# A minibinder for PhnG, mutant by mutant

Let's begin with the surface that the binder covered. On PhnG, a protein of the bacterial phosphonate C-P lyase system, it ran from an exposed strand edge, across a largely hydrophobic sheet face, to a helix near the N-terminus. Our 86-residue minibinder laid its fourth strand along that edge and its helix across that face.

Here is the target: MLNESRKQWLSYLATADEDYLILLWDNLNMKIKYNWLREPEIGSVMVQGKAGATGDNFNVGEVTITRCSVNLDKKIQGHGYVQGRNKYKSKIAALCDALMQTEKKEIIKKNILDKLVKYKNNKRNEILSKTEATKVDFFTLVRGEDK

And here is the starting binder: SPLDLKIGEEVKFLFLGNTVYVKRESEDTYTILIKLKEGKIYTLQQLIDLVLFVVVMDLGGMRIKINIRIYEKDGKTYVLAIVKVQ

The predicted pose of the binder on its target:
Amino acid sequence: MLNESRKQWLSYLATADEDYLILLWDNLNMKIKYNWLREPEIGSVMVQGKAGATGDNFNVGEVTITRCSVNLDKKIQGHGYVQGRNKYKSKIAALCDALMQTEKKEIIKKNILDKLVKYKNNKRNEILSKTEATKVDFFTLVRGEDK
Amino acid sequence: SPLDLKIGEEVKFLFLGNTVYVKRESEDTYTILIKLKEGKIYTLQQLIDLVLFVVVMDLGGMRIKINIRIYEKDGKTYVLAIVKVQ
Repeated sequence: MLNESRKQWLSYLATADEDYLILLWDNLNMKIKYNWLREPEIGSVMVQGKAGATGDNFNVGEVTITRCSVNLDKKIQGHGYVQGRNKYKSKIAALCDALMQTEKKEIIKKNILDKLVKYKNNKRNEILSKTEATKVDFFTLVRGEDK
Repeated sequence: SPLDLKIGEEVKFLFLGNTVYVKRESEDTYTILIKLKEGKIYTLQQLIDLVLFVVVMDLGGMRIKINIRIYEKDGKTYVLAIVKVQ
């Protein structure tokens, strides 16, 4: 079981905007020696559900995921779970997870993770601002209404 | 490193301020119950993302089916996911 702090950065990497994460990583221009523990593999998750006891079904459908794992020197392991089918994004996530466990932690935190958090917060604020007239619908969905 | 649960075994942990329970119901089936932190607003996608993270990172597996129910009890919001790993 992963500790809570590590789950937090893994979660941000998993749902990061693909183009933005790749841009941040490429601009950092790091050369990292690593080996595969698990080569990137694309999988799928079928998601269905309903809100409330007798509410209408919602069908998200098939969600594509990609996973990999890397080993750095000194047996530091990084795990790269990302939503989508991008194997390079998965590799970046694994390398970031591994580097967060090394002396390079502050570099990864400042140049990647903190920016992902800010980007996600800006996107969330933009969405909430546009949907203020429908905020009631969000609360209803989250609460899972009974009939 | 996925959780190594025996059938009938349950674990509890915190994830992003939410309380998560994971129980292995059978060889290929798990139940995930998430008690959401009060006072936070979640979109449906955010709840799905929470469940997906637990499934992928804590349970593992190659092909996964998830049935999600979102409900409220005593003013608290819960997410119940029934997960089948194939």

Every structure and outcome you will meet was computed, and none was measured. A script chose the mutations, and each mutant was made from, and compared with, the best design so far, which I'll call the working design.

## 1. I66F

We start in the binder's fourth strand, where I66 rested against target V45 and made backbone hydrogen bonds with target M46 and Q48. The I66F mutant's affinity was estimated to be far lower than that of the working design, so isoleucine stayed. The mutant could not be placed reliably on the target. One plausible reading is that the rigid ring was too bulky to let the two strands pair.

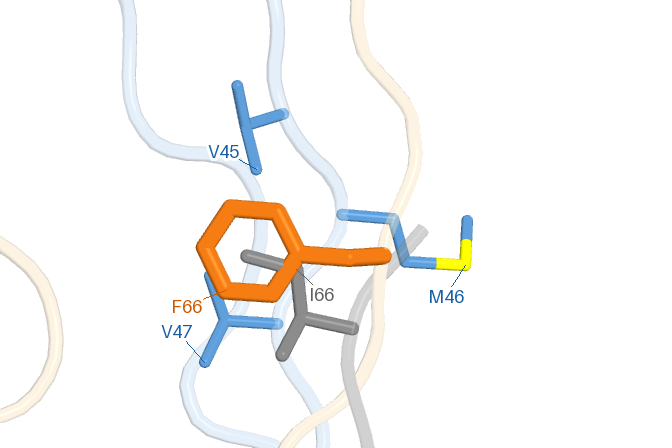
I66F beside target V45, M46 and V47, with the old side chain in gray, the new one in orange and target residues in blue. In every panel, a dashed line is a polar contact in that particular model; the description keeps to bonds found in a majority of the models.

## 2. F53Y

In the binder's helix, F53 nestled among target K7, L10, S11 and Y81. Per the model, F53Y probably lowered affinity a great deal, and it was dropped. No trustworthy arrangement of the complex emerged. A hydroxyl is costly to bury without a partner, which may have mattered in this particular design, though that would not rule out tyrosine in other surroundings.

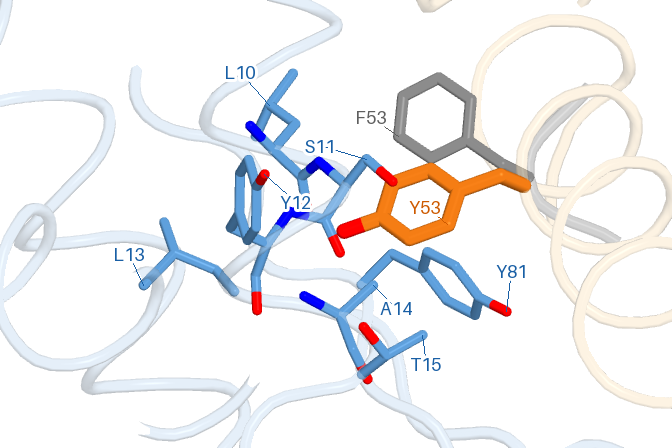
F53Y laid onto the earlier design's pose, with target L10 through T15 and Y81.

## 3. Q46E and R69D

Binder Q46, in the helix, only grazed target R124, while binder R69, in the fourth strand, lay against target K50. The short version for Q46E with R69D: much better predicted binding. This mutant became the working design.

E46 formed a salt bridge with target R124, and D69 stayed against K50. Binder I41 gained a backbone hydrogen bond to R124 and binder I70 reached target A51, while binder F13 and I48 lost their hold on target K7 and V60, respectively. Both mutations put an acid beside a positive target residue, so charge complementarity is the likely explanation, but we cannot divide the credit between them.

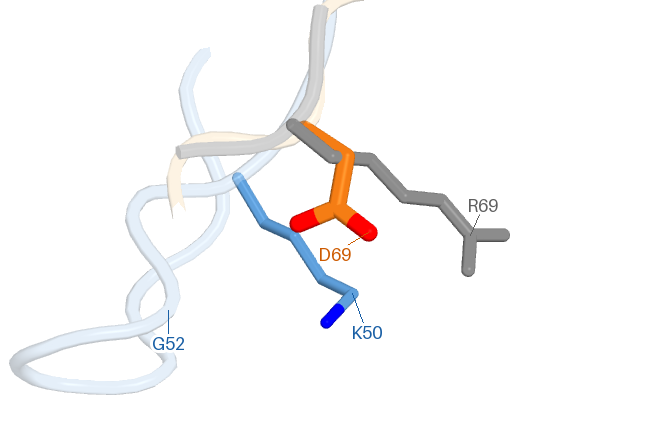
R69D with target K50 and G52.

## 4. L16D

Binder L16 sat in a loop, touching target Q8 and making a backbone hydrogen bond to target E4. Following L16D, the modelled complex showed essentially unchanged binding, and the working design stood. Aspartate kept the backbone bond and gave up Q8, suggesting that the leucine side chain had contributed little.

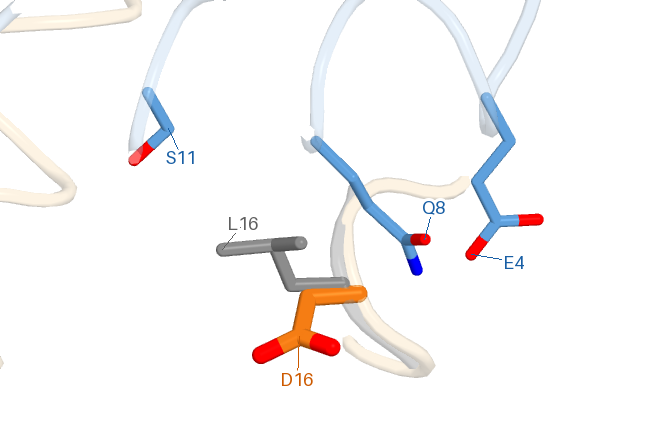
L16D with target E4, Q8 and S11.

## 5. I48L and I68H

Binder I48, in the helix, just brushed target F58 and V60. Binder I68, in the fourth strand, touched target V47 and F58 and paired with the backbone of Q48 and K50. With I48L and I68H, affinity was estimated to be close to that of the working design, and neither was kept.

L48 reached target V47, while H68 held on to F58 and hydrogen-bonded to the Q48 backbone. The strand pairing with target K50 and G52 was lost, as was binder I70's contact with A51. Perhaps the new contacts offset that fraying.

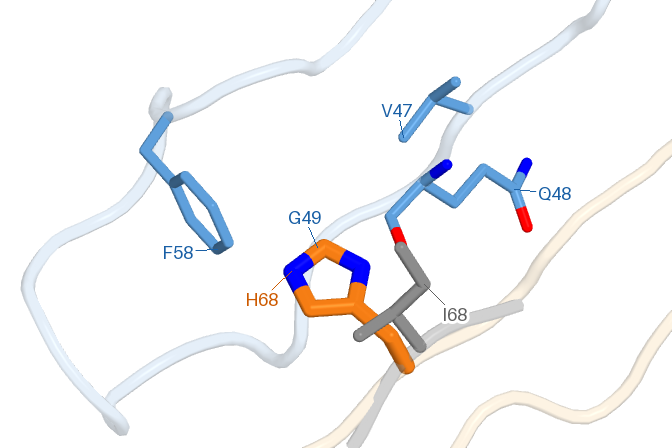
I68H with target V47, Q48, G49 and F58.

## 6. L14I

In the binder's first strand, L14 made only glancing contact with target E4. Per the model, L14I probably did not alter affinity, so leucine remained. Isoleucine sat more closely against E4, but a hydrocarbon presumably had little to gain beside a charged side chain.

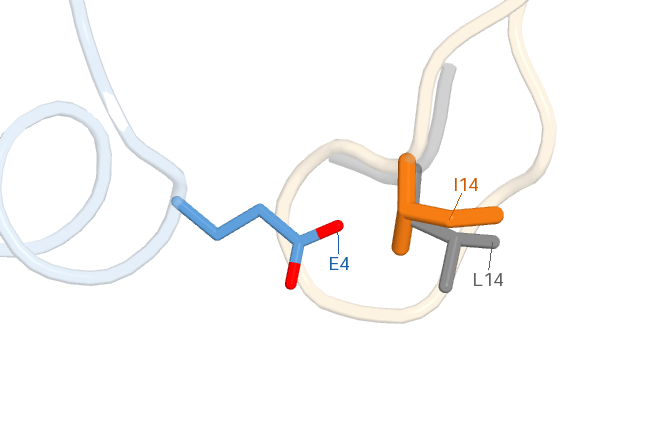
L14I next to target E4.

## 7. S1M and L16M

Binder S1 hardly reached target M1, and binder L16 still met target Q8 and E4. The short version for S1M with L16M: likely no change in predicted binding. Neither went forward.

The binder's new M1 skimmed target M1, L2, R6 and H79. Its M16 touched target Q8 and Y12 but lost the backbone bond to E4, while its L14 settled against E4. These flexible loop side chains probably buried too little surface to matter.

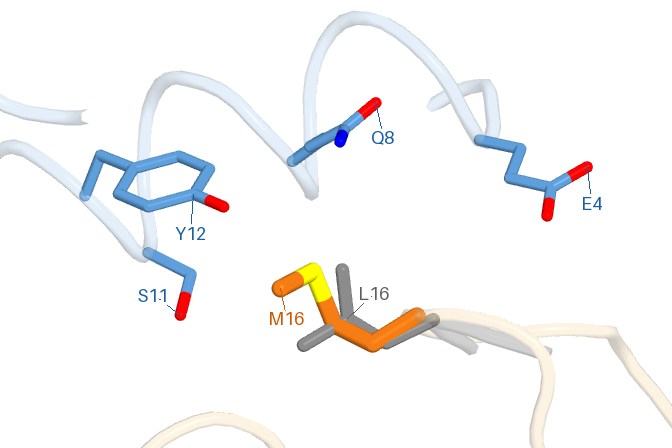
L16M with target E4, Q8, S11 and Y12.

## 8. T77H

Now to the binder's fifth strand, where T77 leaned on V142, near the target's C-terminus. Following T77H, the complex was predicted to bind about as well as before, and threonine was retained. Histidine touched the same valine, so the ring apparently found room without adding anything useful.

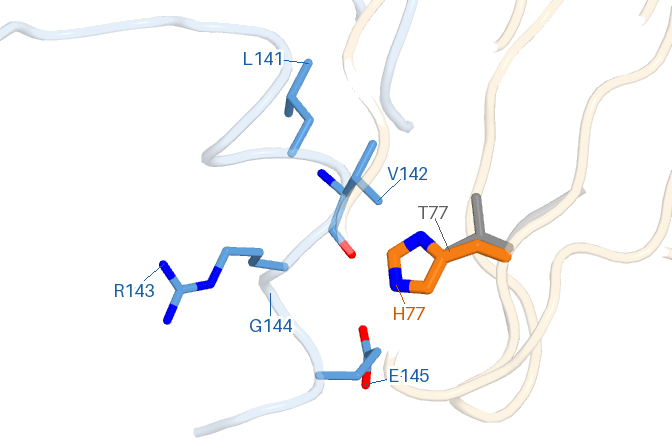
T77H with target L141 through E145.

## 9. T43I and L44M

Binder T43, just before the helix, touched target F138, and binder L44, within it, touched target F58. The affinity of the T43I and L44M mutant was estimated to be far below that of the working design, and both mutations were discarded.

I43 now met target I127 and L128, while M44 stayed on F58. The binder gained contacts with target V60, V63 and I65, but its I64 lost the backbone pairing with target S44 and its I70 left A51. Threonine often caps the start of a helix, so replacing it may have shifted the binder, although the methionine could equally have been responsible.

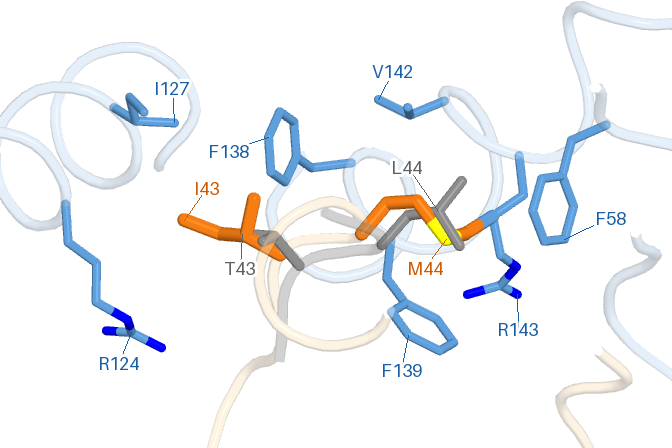
T43I and L44M with target residues including F58, R124, I127 and F138.

## 10. I64A

Back in the fourth strand, binder I64 touched target V45 and made backbone hydrogen bonds with target S44 and M46. Per the model, I64A probably boosted affinity, and it joined the working design.

Alanine kept all of those contacts. Elsewhere, binder L14, I48 and M62 settled against target E4, F58 and I65, respectively, while binder G60 lost a backbone hydrogen bond to target R67. My inference is that this position worked mainly through its backbone, and that removing a side chain branched so near the backbone eased the fit around it.

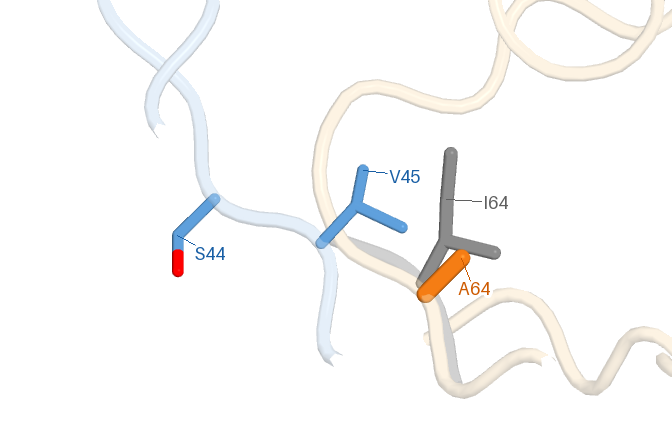
I64A with target S44 and V45.

## 11. L16K and I82T

Binder L16 lay against target Q8, whereas binder I82, in the fifth strand, had no lasting contact with the target. The short version for L16K with I82T: predicted binding likely stayed the same, and both were left behind. K16 only flicked past target E4, S11 and Y12, T82 remained uninvolved, and binder V56 gained contact with target R67. The lysine formed no salt bridge with E4, which may explain why its charge brought no evident benefit.

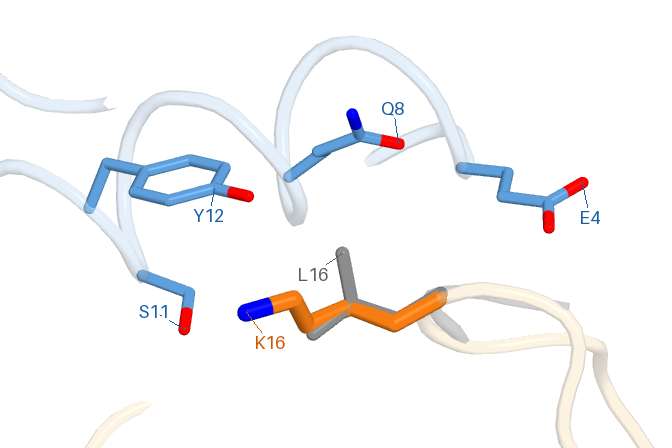
L16K with target E4, Q8, S11 and Y12.

## 12. P2D and D69E

Binder P2, in a loop, had no regular partner on the target, while binder D69 by now formed a salt bridge with target K50. Following P2D and D69E, computed binding was about the same, and the working design held.

D2 made a salt bridge with target R67, which binder M57 also reached. E69 still touched K50 but no longer bridged to it. Gaining a charge pair in one place may simply have balanced losing it in another.

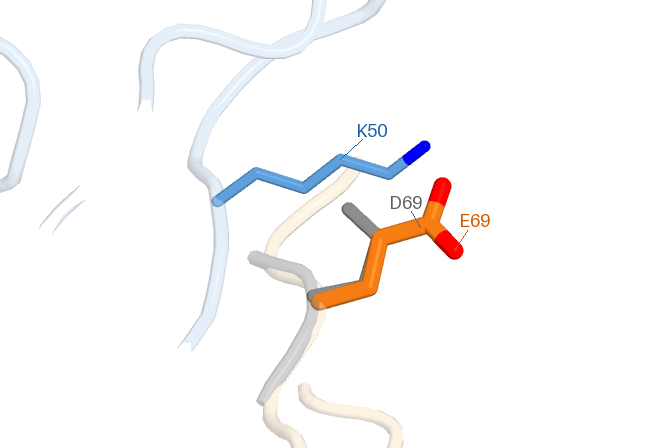
D69E next to target K50.

## 13. V56I

In the binder's helix, V56 sat against target I65 and Y81, with a backbone hydrogen bond to target R67. The V56I mutant's estimated affinity was near that of the working design, so valine stayed. Isoleucine preserved those contacts, and binder R63 gained a hydrogen bond to target S44. The site seemed to accept an extra carbon without rewarding it.

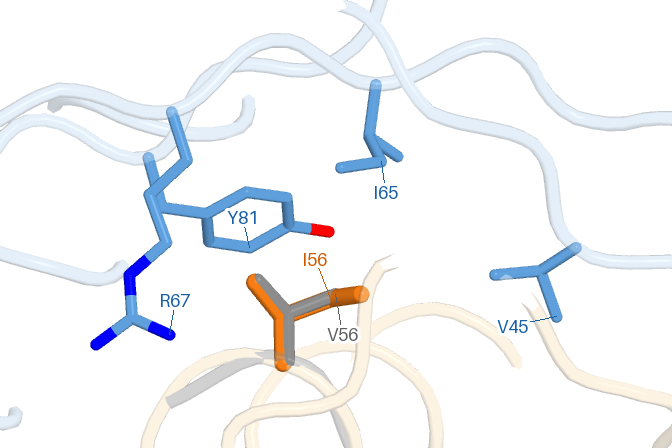
V56I with target V45, I65, R67 and Y81.

## 14. M62L

Binder M62, in the loop after the helix, touched target E41, I65 and R67 and paired with the backbone of target S44. Per the model, M62L probably left affinity where it was, and it was not adopted. Leucine lost I65 but kept the rest, and binder G60 regained its backbone bond to R67, plausibly an even trade.

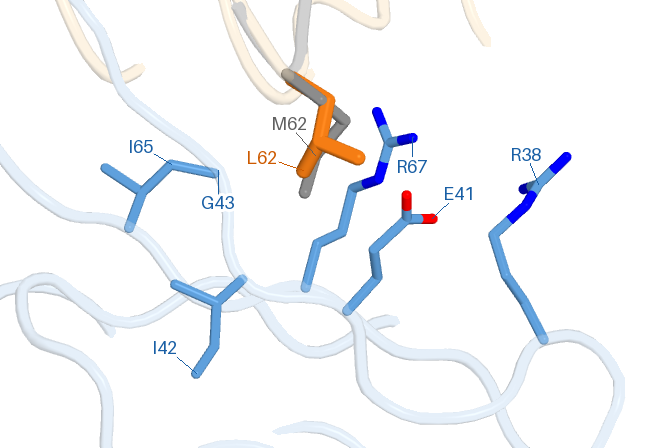
M62L with target R38, E41, I42, G43, I65 and R67.

## 15. D49N and F53W

On the binder's helix, D49 touched target T15 and hydrogen-bonded to target Q83, while F53 lay among target K7, L10, S11 and Y81. The short version for D49N with F53W: no real change expected in binding. Neither was carried forward.

Both new residues kept their predecessors' partners. Nearby, binder L14 and L16 gained backbone hydrogen bonds to the target helix, but binder D58 lost its salt bridge with target K7 and binder F15 left target S11. An amide apparently served for the Q83 bond, and local rearrangement may have made room for the larger ring.

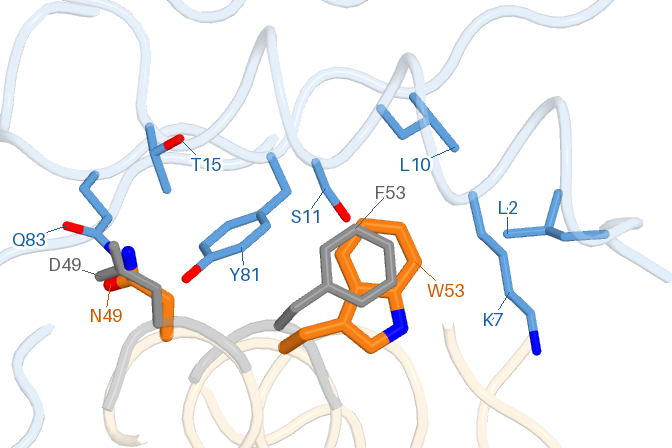
D49N and F53W with target L2, K7, L10, S11, T15, Y81 and Q83.

## 16. F53Y and I68L

Binder F53 again started among target K7, L10, S11 and Y81, and binder I68 touched target F58 while pairing with Q48 and K50. Following F53Y and I68L, the modelled complex showed roughly unchanged binding, so the working design remained.

Y53 kept its neighbors except K7, and L68 added target V47. The salt bridge to target K7 and the backbone bond to target G52 were among the losses, while binder L52 gained target V63. Remember that F53Y alone fared far worse in the starting design. Either I68L or the mutations adopted since may have cushioned it; the contacts did not settle which.

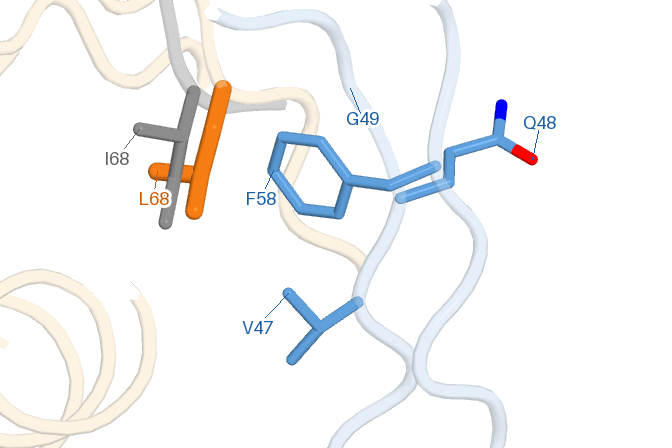
I68L with target V47, Q48, G49 and F58.

## 17. A64R and I68V

Binder A64 and I68 both paired with the target's edge strand, and touched target V45 and F58, respectively. With A64R and I68V, affinity was estimated to be similar to that of the working design, and neither was retained.

R64 lost V45 but kept its backbone bonds, V68 kept its contacts, and binder L52 reached target V63. Since a long arginine was tolerated here, the earlier gain from alanine may have owed more to losing isoleucine's branching than to small size.

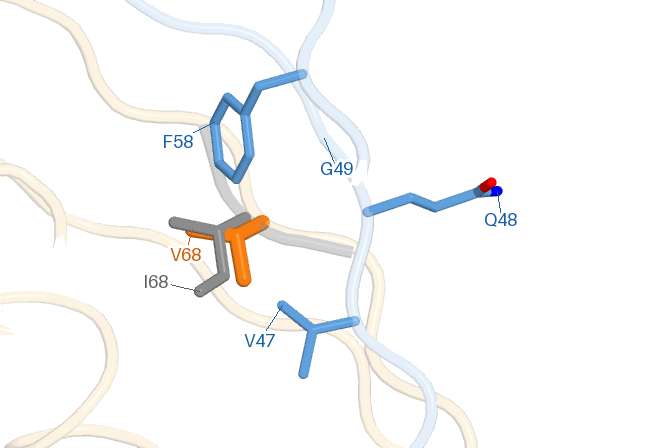
I68V with target V47, Q48, G49 and F58.

## 18. I41V

Binder I41, in a loop, rested on target F138 and made a backbone hydrogen bond to target R124. Per the model, I41V probably made no difference to affinity, and isoleucine stayed. The shorter valine kept the bond but lost F138, suggesting that this side-chain contact counted for little.

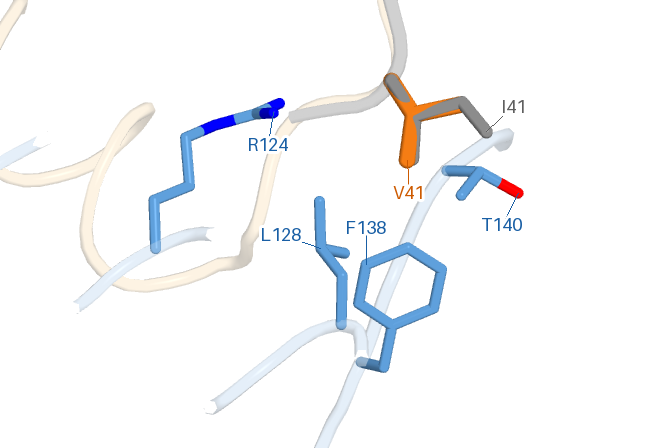
I41V with target R124, L128, F138 and T140.

## What the predictions favored

The best design of the series was mutant 10, which carried Q46E, I64A and R69D. It ranked far above the start, and its interface was predicted with confidence.

Here is its sequence: SPLDLKIGEEVKFLFLGNTVYVKRESEDTYTILIKLKEGKIYTLQELIDLVLFVVVMDLGGMRAKINIDIYEKDGKTYVLAIVKVQ

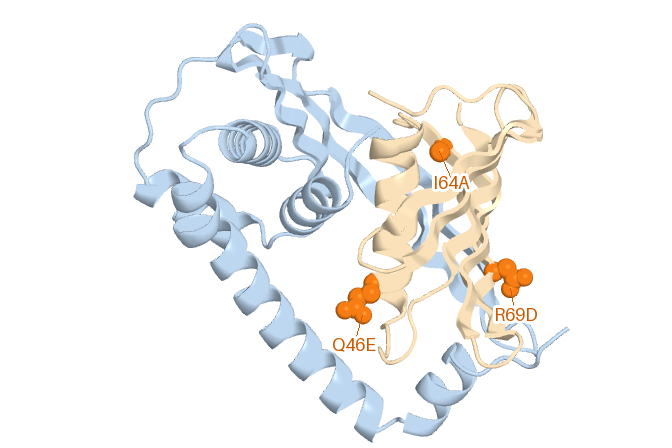
The whole final complex, with the target in pale blue, the binder in pale orange and the side chains changed by Q46E, I64A and R69D as orange spheres.

So what did PhnG want from a binder? First, the predictions favored backbone pairing from binder positions 62 to 70 along target S44 to G52. Alanine was preferred to isoleucine at binder position 64, and isoleucine strongly preferred to phenylalanine at 66. Position 68, beside target F58, accepted leucine, valine or histidine in paired mutations.

Second, they favored a hydrophobic helix face, with binder L44 and I48 on target F58, L52 on target V45, and F53, V56 and M57 around target Y81. Phenylalanine was the dependable ring at position 53, and position 49 held target Q83 with either an acid or an amide.

Third, they favored acids opposite the target's positive charges: binder E46 facing R124 and D69 facing K50, which were introduced together. Changes at binder positions 14, 16, 41 and 77 made little predicted difference.

The predictions argued against a bulky ring at binder position 66, against combining T43I with L44M, and against assuming that tyrosine at 53 would be tolerated in every background.